# Substitutions in a minibinder against a Pedobacter DUF4369 protein

The target was a DUF4369 domain-containing protein from Pedobacter.

Target sequence: MILDNSGQASSIAPVNFAILDSGIQKLDVGVFPHSGETVLDANASMSYKVKLYDVSYGFEFKHDLLAYKFPATDPRKQVPYSRKSDQFDAQIPYELEGWRKGVHLKGVEDVELKLKRAYARLAQSINAKRYDQFEQALANREHIMATSMYLNKHESARRISNLVKDFEDGFELMPLASDAVFHYYADGKMAAFKRLNGEPAMFLQNQEKQEELSLDLLFYIPEGKTEFEVI

Starting binder sequence: SKEEEESEKRNEEILEAFKDYLNSEEAKKESPKKGRRFVFFLLIKIKKKKVVVELPIDQWRELVEDELRAYRKKKRKESGEEDE

Co-folded model of the target and the binder:
Amino acid sequence: MILDNSGQASSIAPVNFAILDSGIQKLDVGVFPHSGETVLDANASMSYKVKLYDVSYGFEFKHDLLAYKFPATDPRKQVPYSRKSDQFDAQIPYELEGWRKGVHLKGVEDVELKLKRAYARLAQSINAKRYDQFEQALANREHIMATSMYLNKHESARRISNLVKDFEDGFELMPLASDAVFHYYADGKMAAFKRLNGEPAMFLQNQEKQEELSLDLLFYIPEGKTEFEVI
Amino acid sequence: SKEEEESEKRNEEILEAFKDYLNSEEAKKESPKKGRRFVFFLLIKIKKKKVVVELPIDQWRELVEDELRAYRKKKRKESGEEDE
Repeated sequence: MILDNSGQASSIAPVNFAILDSGIQKLDVGVFPHSGETVLDANASMSYKVKLYDVSYGFEFKHDLLAYKFPATDPRKQVPYSRKSDQFDAQIPYELEGWRKGVHLKGVEDVELKLKRAYARLAQSINAKRYDQFEQALANREHIMATSMYLNKHESARRISNLVKDFEDGFELMPLASDAVFHYYADGKMAAFKRLNGEPAMFLQNQEKQEELSLDLLFYIPEGKTEFEVI
Repeated sequence: SKEEEESEKRNEEILEAFKDYLNSEEAKKESPKKGRRFVFFLLIKIKKKKVVVELPIDQWRELVEDELRAYRKKKRKESGEEDE
């Protein structure tokens, strides 16, 4: 995922959806210049934490599993980016197949064309207002979220119904930009398009409200299949 | 700074929304919880840098943002008005 925090001081989000099984989890963090710049600013700073909460009987902070602060950039070295690889042990009460058995995408011919077809299929379901087909296409994604975030049936169903409600509230799907960028994820198991600014390639706009709704989707090719599915 | 204060307030609102969501009386009745249930939050603090966060799975899925759309919407740049 590309996170663009231009002018932002911090962000926080759960990462349970990325944890399929108990054990060692990998985290890779990259720090890049702002758009239009080629080196990191000497006054730039960045840090991250992975924070553990026990939600079994409440909402209890336990401790930090990771904490890292990038060192100050030497202004004389013209550093173009900085990276940190890290890991933490996660113990969770669930196990998800997710994309584990997916095809390794770097060996797939016409992989970018196949992904464009998957985006087109989703776009057709939205534009034709066939929301049952759209919902079915996202079923794996919603299963992962519900399982990893401990959602009940009502909470899980509400996620999609709220999204469909927004589609019906005057949002129009924008075409996939011709300059959208193909990205591999999960060591070549998943892929998605992103816009040049790093935002999701699938998005809707409501001109009357001056609002944008983005769909941050990932795709994989299931074992034994030849076409992308949302994961 | 103002950006730092706004971002920290937003982060607190996100955590509180998750707390409320996971501990609602309706959720407790409908989904009895078994075993230890953990949530892992990634907190990033940034000044003057673009950050790319790459997990092996490399996606942020913003559960709260689907329920609380206001902070996912692009802000208007005119007059400083916000939809919340």

All structures and binding outcomes were computed rather than measured.

## Step 1: Asn11→Ser

Asn11, in the binder's first helix, hydrogen-bonded to target Ser10 and lay against target Ser11 and Ile12. Serine was predicted to impair binding and was dropped. The variant could not be placed reliably, so lost reach from the shorter side chain was only a possible explanation.

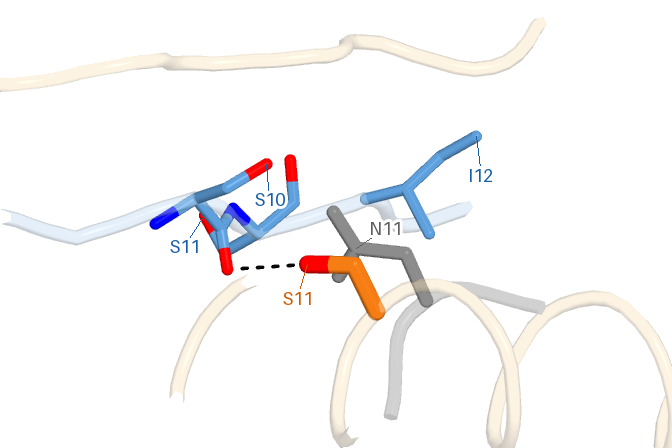
Asn11→Ser, with the old side chain gray, the new one orange, and target Ser10, Ser11 and Ile12 blue. Here and below, any dashes link polar atoms that lie close in one sampled model; only those that persist from model to model count as bonds in the text.

## Step 2: Phe38→Leu and Glu54→Phe

Binder Phe38, in the first strand, rested on target Leu52 and Asp54, while second-strand Glu54 grazed target Met1, Asp28 and Arg83. Predicted affinity fell, and both substitutions were discarded. Leucine kept the old contacts and Phe54 found little to touch, while binder Arg69 lost its salt bridge to target Asp166. Neither substitution could be blamed individually.

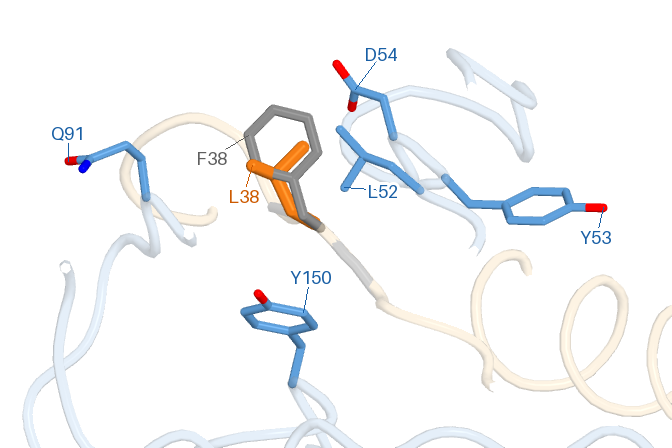
Phe38→Leu beside target Leu52, Asp54 and Tyr150.

## Step 3: Leu42→Tyr and Val53→Lys

In the binder's strands, Leu42 paired backbones with target Ala13 and touched target Val15, while Val53 brushed target Met1 and Leu3. The pair was computed to be unfavorable and was rejected. No dependable model of the complex emerged, although added bulk or charge may have suited these nonpolar neighbors poorly.

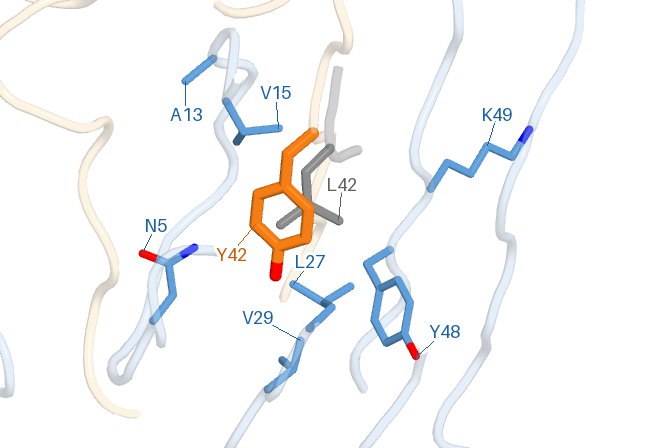
Leu42→Tyr among target Ala13, Val15 and Leu27.

## Step 4: Glu3→Leu and Lys49→Thr

Binder Glu3, in the first helix, touched target Gly7, and the backbone of second-strand Lys49 hydrogen-bonded to target His34. Predicted affinity rose, and both substitutions were carried forward. Leu3 extended across target Gly7, Gln8 and Ala9, while Thr49 met target Val31 and bonded to the target's Phe32 backbone. Binder Ile46 also gained contacts. Closer packing at either site could explain the gain.

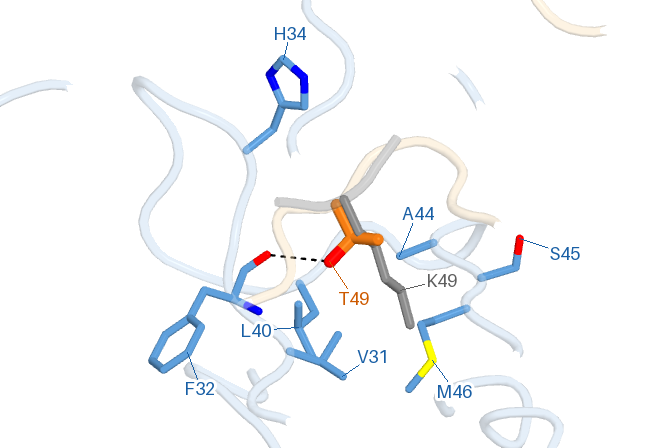
Lys49→Thr near target Val31, Phe32 and His34.

## Step 5: Glu65→Tyr and Arg72→Ser

In the binder's third helix, Glu65 had no stable partner on the target, and Arg72 hydrogen-bonded to target Ser214. Predicted affinity roughly matched the best design so far, which was retained. Tyr65 remained unengaged and Ser72 lost the hydrogen bonding, suggesting that both positions were peripheral.

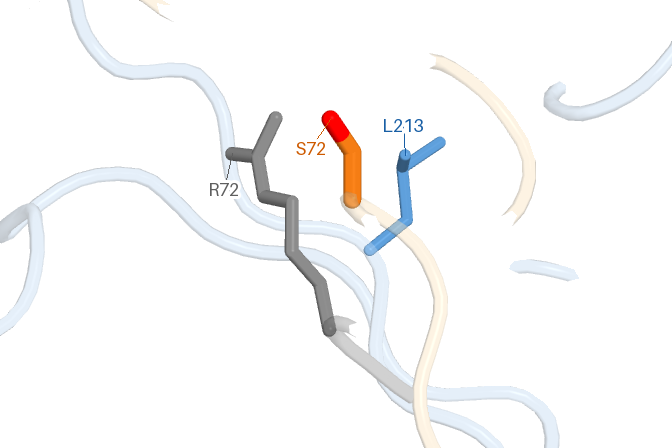
Arg72→Ser near target Leu213, with the earlier binder superimposed on the new pose.

## Step 6: Phe38→Leu and Glu62→Ser

Binder Phe38 lay on target Leu52 and Asp54, and third-helix Glu62 formed a salt bridge with target Arg141. The pair was computed to be neutral and was not kept. Leucine again preserved the contacts, whereas serine gave up the bridge, which therefore seemed dispensable.

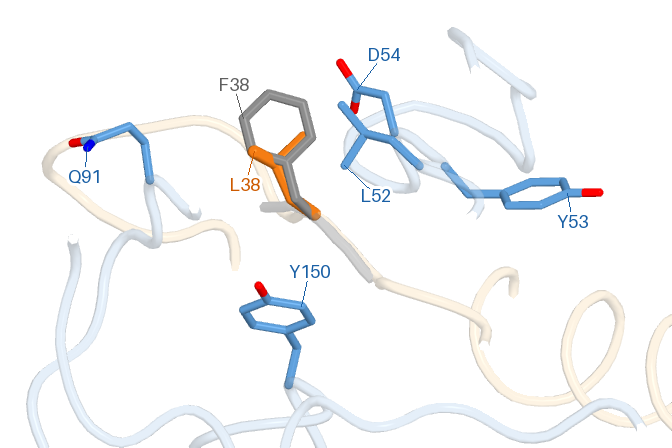
Phe38→Leu with target Leu52, Tyr53 and Asp54.

## Step 7: Leu22→Tyr

Leu22, in the binder's first helix, sat against target Val55 and Phe59. Tyrosine was predicted to improve binding and was adopted. It kept that packing and added a hydrogen bond to the backbone of target Met149, while binder Tyr21 gained one to the backbone of target Asn152. The ring probably suited the hydrophobic patch while carrying a hydroxyl to its polar edge.

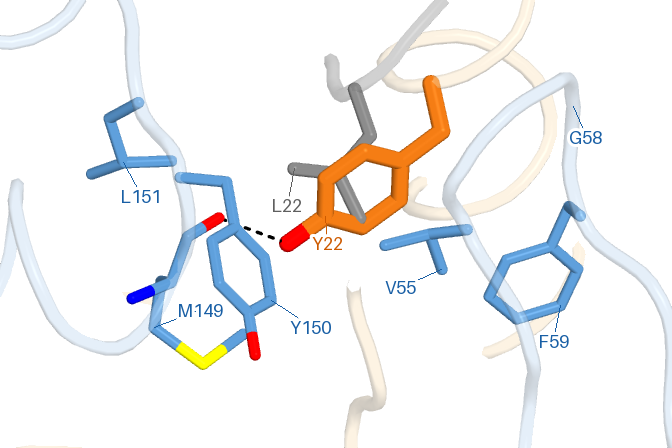
Leu22→Tyr among target Val55, Phe59 and Met149.

## Step 8: Leu3→Gln and Gln59→Met

Binder Leu3 touched target Gln8 and Ala9, and third-helix Gln59 contacted target Phe17, Arg141 and Met145. Predicted binding hardly changed, and neither substitution was retained. Gln3 only skimmed the surface, while Met59 additionally reached target Ile144, so a loss and a gain may have cancelled.

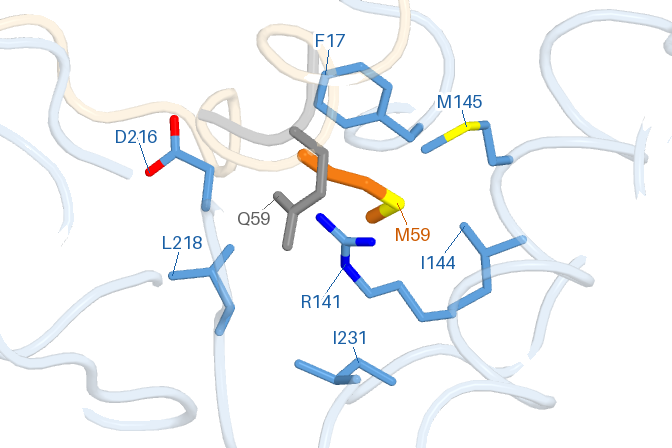
Gln59→Met near target Phe17, Arg141, Ile144 and Met145.

## Step 9: Glu26→Tyr and Arg37→Phe

The binder's backbone hydrogen-bonded to target Asn152 at second-helix Glu26, and to target Val55 and Ser56 at loop residue Arg37. With predicted affinity about level, the best design so far stood. These bonds survived, Tyr26 bonded to target Glu155, and Phe37 reached target Pro93. Lost salt bridges to target Arg159 may have offset the additions.

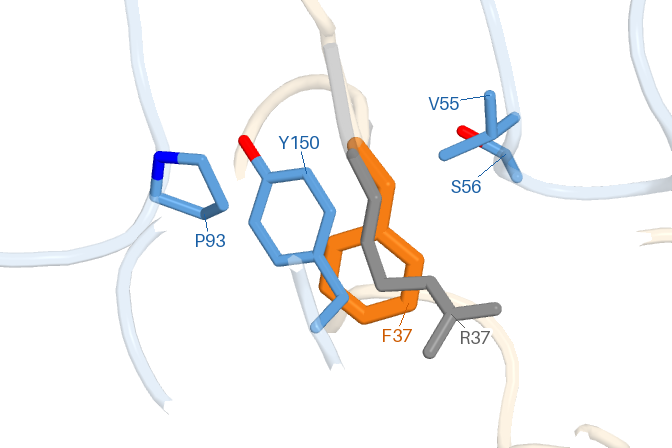
Arg37→Phe beside target Val55, Ser56, Pro93 and Tyr150.

## Step 10: Asn23→Thr and Val39→Asn

Binder Asn23, in the first helix, touched target Gly58, and first-strand Val39 lay against target Val55, Met149 and Tyr150. The substitutions left predicted binding much the same and were set aside. Thr23 kept its contact. Asn39 traded some packing for a hydrogen bond to target Asn16, perhaps an even exchange.

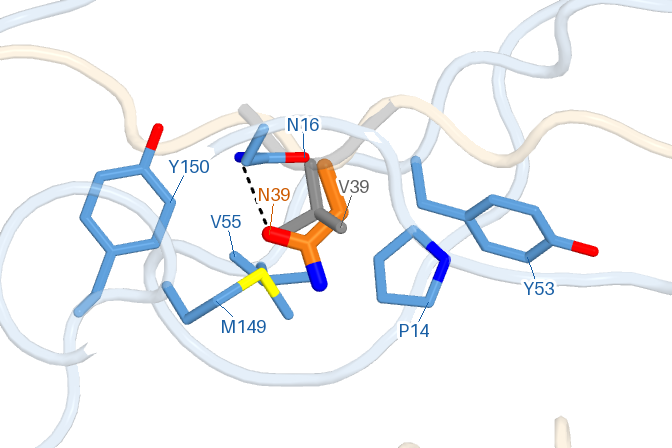
Val39→Asn among target Asn16, Val55, Met149 and Tyr150.

## Step 11: Leu55→Pro and Asp58→Ser

In the loop after the binder's second strand, Leu55 touched target Leu27, while Asp58 formed a salt bridge with target Lys194 and abutted target Asp216. The pair was computed to be favorable and was carried forward. Pro55 made only glancing contact, and Ser58 lost the bridge but settled against target Asp216 and Leu218. Relief of repulsion between the aspartates, or a stiffer loop, may have helped.

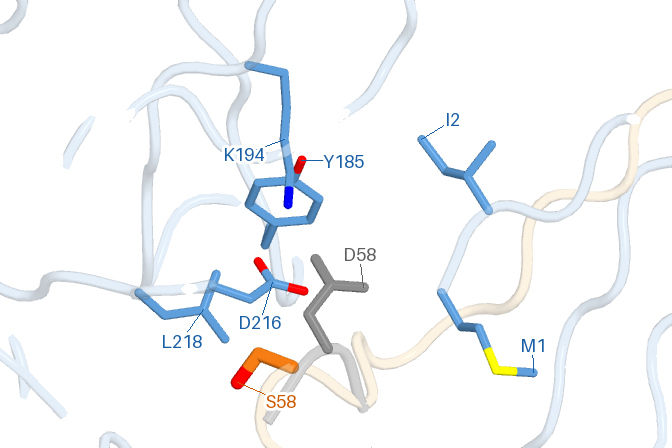
Asp58→Ser near target Lys194, Asp216 and Leu218.

## Step 12: Lys50→Val and Ser58→Arg

Binder Lys50, in the second strand, lay along target Ile2, Asp4 and Phe32, and Ser58 touched target Asp216 and Leu218. Predicted affinity fell, so both residues stayed. Valine exchanged packing with target Ile2 and Phe32 for target His34, and arginine moved close to positively charged target Arg141. Either altered packing or repulsion could have been responsible.

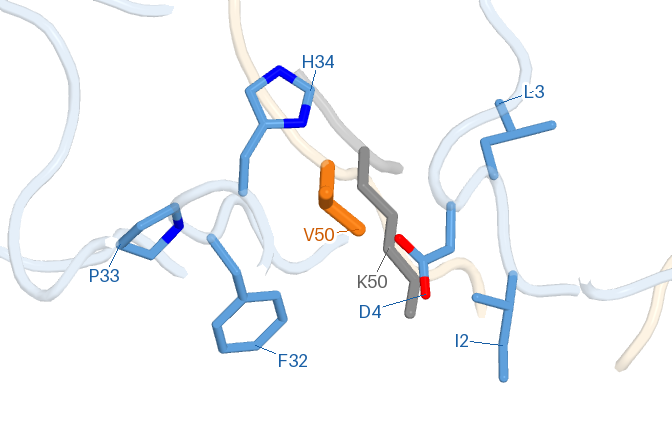
Lys50→Val beside target Ile2, Asp4, Phe32 and His34.

## Step 13: Glu4→Gln and Val51→Asp

Binder Glu4, in the first helix, hydrogen-bonded to target Gln8, while second-strand Val51 paired backbones with target Leu3 and touched target Met46. The substitutions were predicted to impair binding and were dropped. Gln4 kept its partner, but Asp51 lost both interactions and the binder shifted. A charge in nonpolar surroundings was the likelier cause, though it was not tested alone.

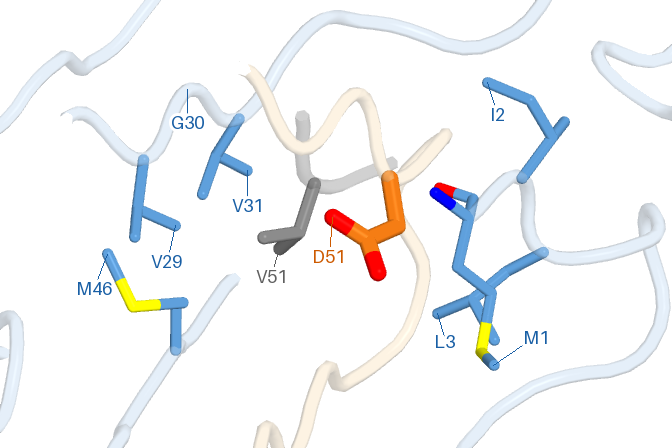
Val51→Asp among target Leu3, Val31 and Met46.

## Step 14: Phe38→Leu and Val53→Gly

Binder Phe38 contacted target Leu52 and Asp54, and Val53 held target Met1 through backbone and side chain. This combination was computed to be unfavorable and was discarded. Leucine preserved its contacts, but glycine kept only the backbone bond. Since Leu38 was tolerated in step 6, glycine's flexibility and missing side chain were the more plausible causes.

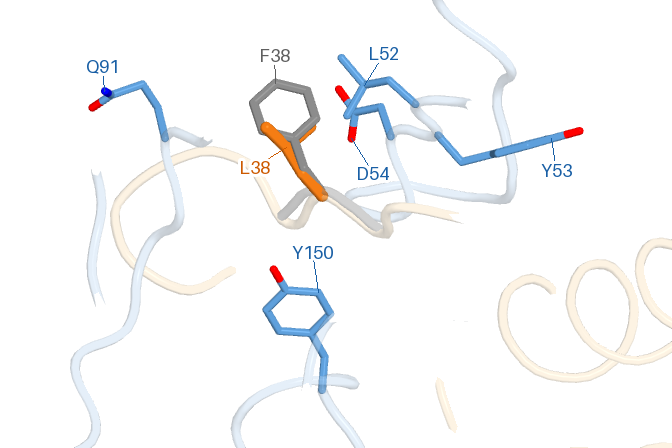
Phe38→Leu near target Leu52, Asp54 and Gln91.

## Step 15: Phe18→Trp

Phe18, in the binder's first helix, nestled among target Pro14, Phe59 and Met149. With tryptophan, predicted affinity fell, so phenylalanine was retained. The larger ring lost contact with target Pro14, suggesting a poorer fit.

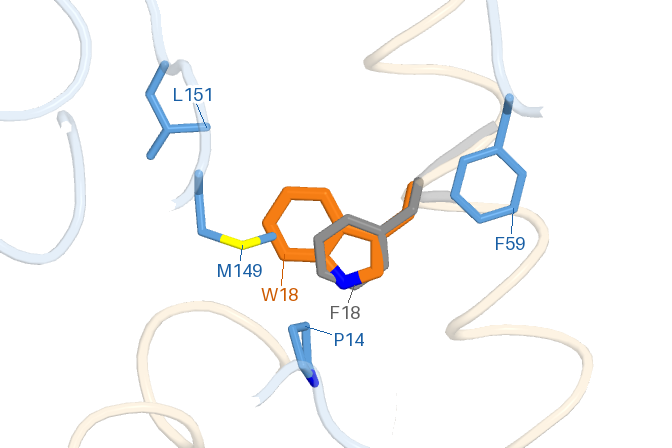
Phe18→Trp among target Pro14, Phe59 and Met149.

## The final design and what the predictions favored

The best design overall combined Glu3→Leu, Leu22→Tyr, Lys49→Thr, Leu55→Pro and Asp58→Ser. It had a confidently modelled interface and was predicted to bind far better than the start.

Final binder sequence: SKLEEESEKRNEEILEAFKDYYNSEEAKKESPKKGRRFVFFLLIKIKKTKVVVEPPISQWRELVEDELRAYRKKKRKESGEEDE

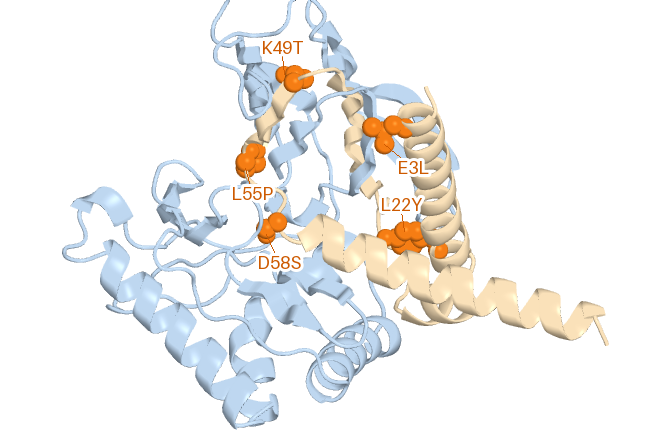
The final complex, with the target pale blue, the binder pale orange and the substituted side chains as orange spheres.

The predictions favored a binder whose strands, at positions 38–47 and 49–54, paired with the target's backbone and presented hydrophobic side chains, including Phe40, Phe41, Leu42, Ile46, Val51 and Val53. In the first helix, single substitutions supported hydrogen-bonding asparagine at 11, phenylalanine over tryptophan at 18, and tyrosine at 22. Leu3 with Thr49, and Pro55 with small, uncharged Ser58, were supported only as pairs.

Paired substitutions also argued, less directly, against charge at binder positions 51 and 53, glycine at 53, tyrosine at 42, valine at 50, phenylalanine at 54 and arginine at 58.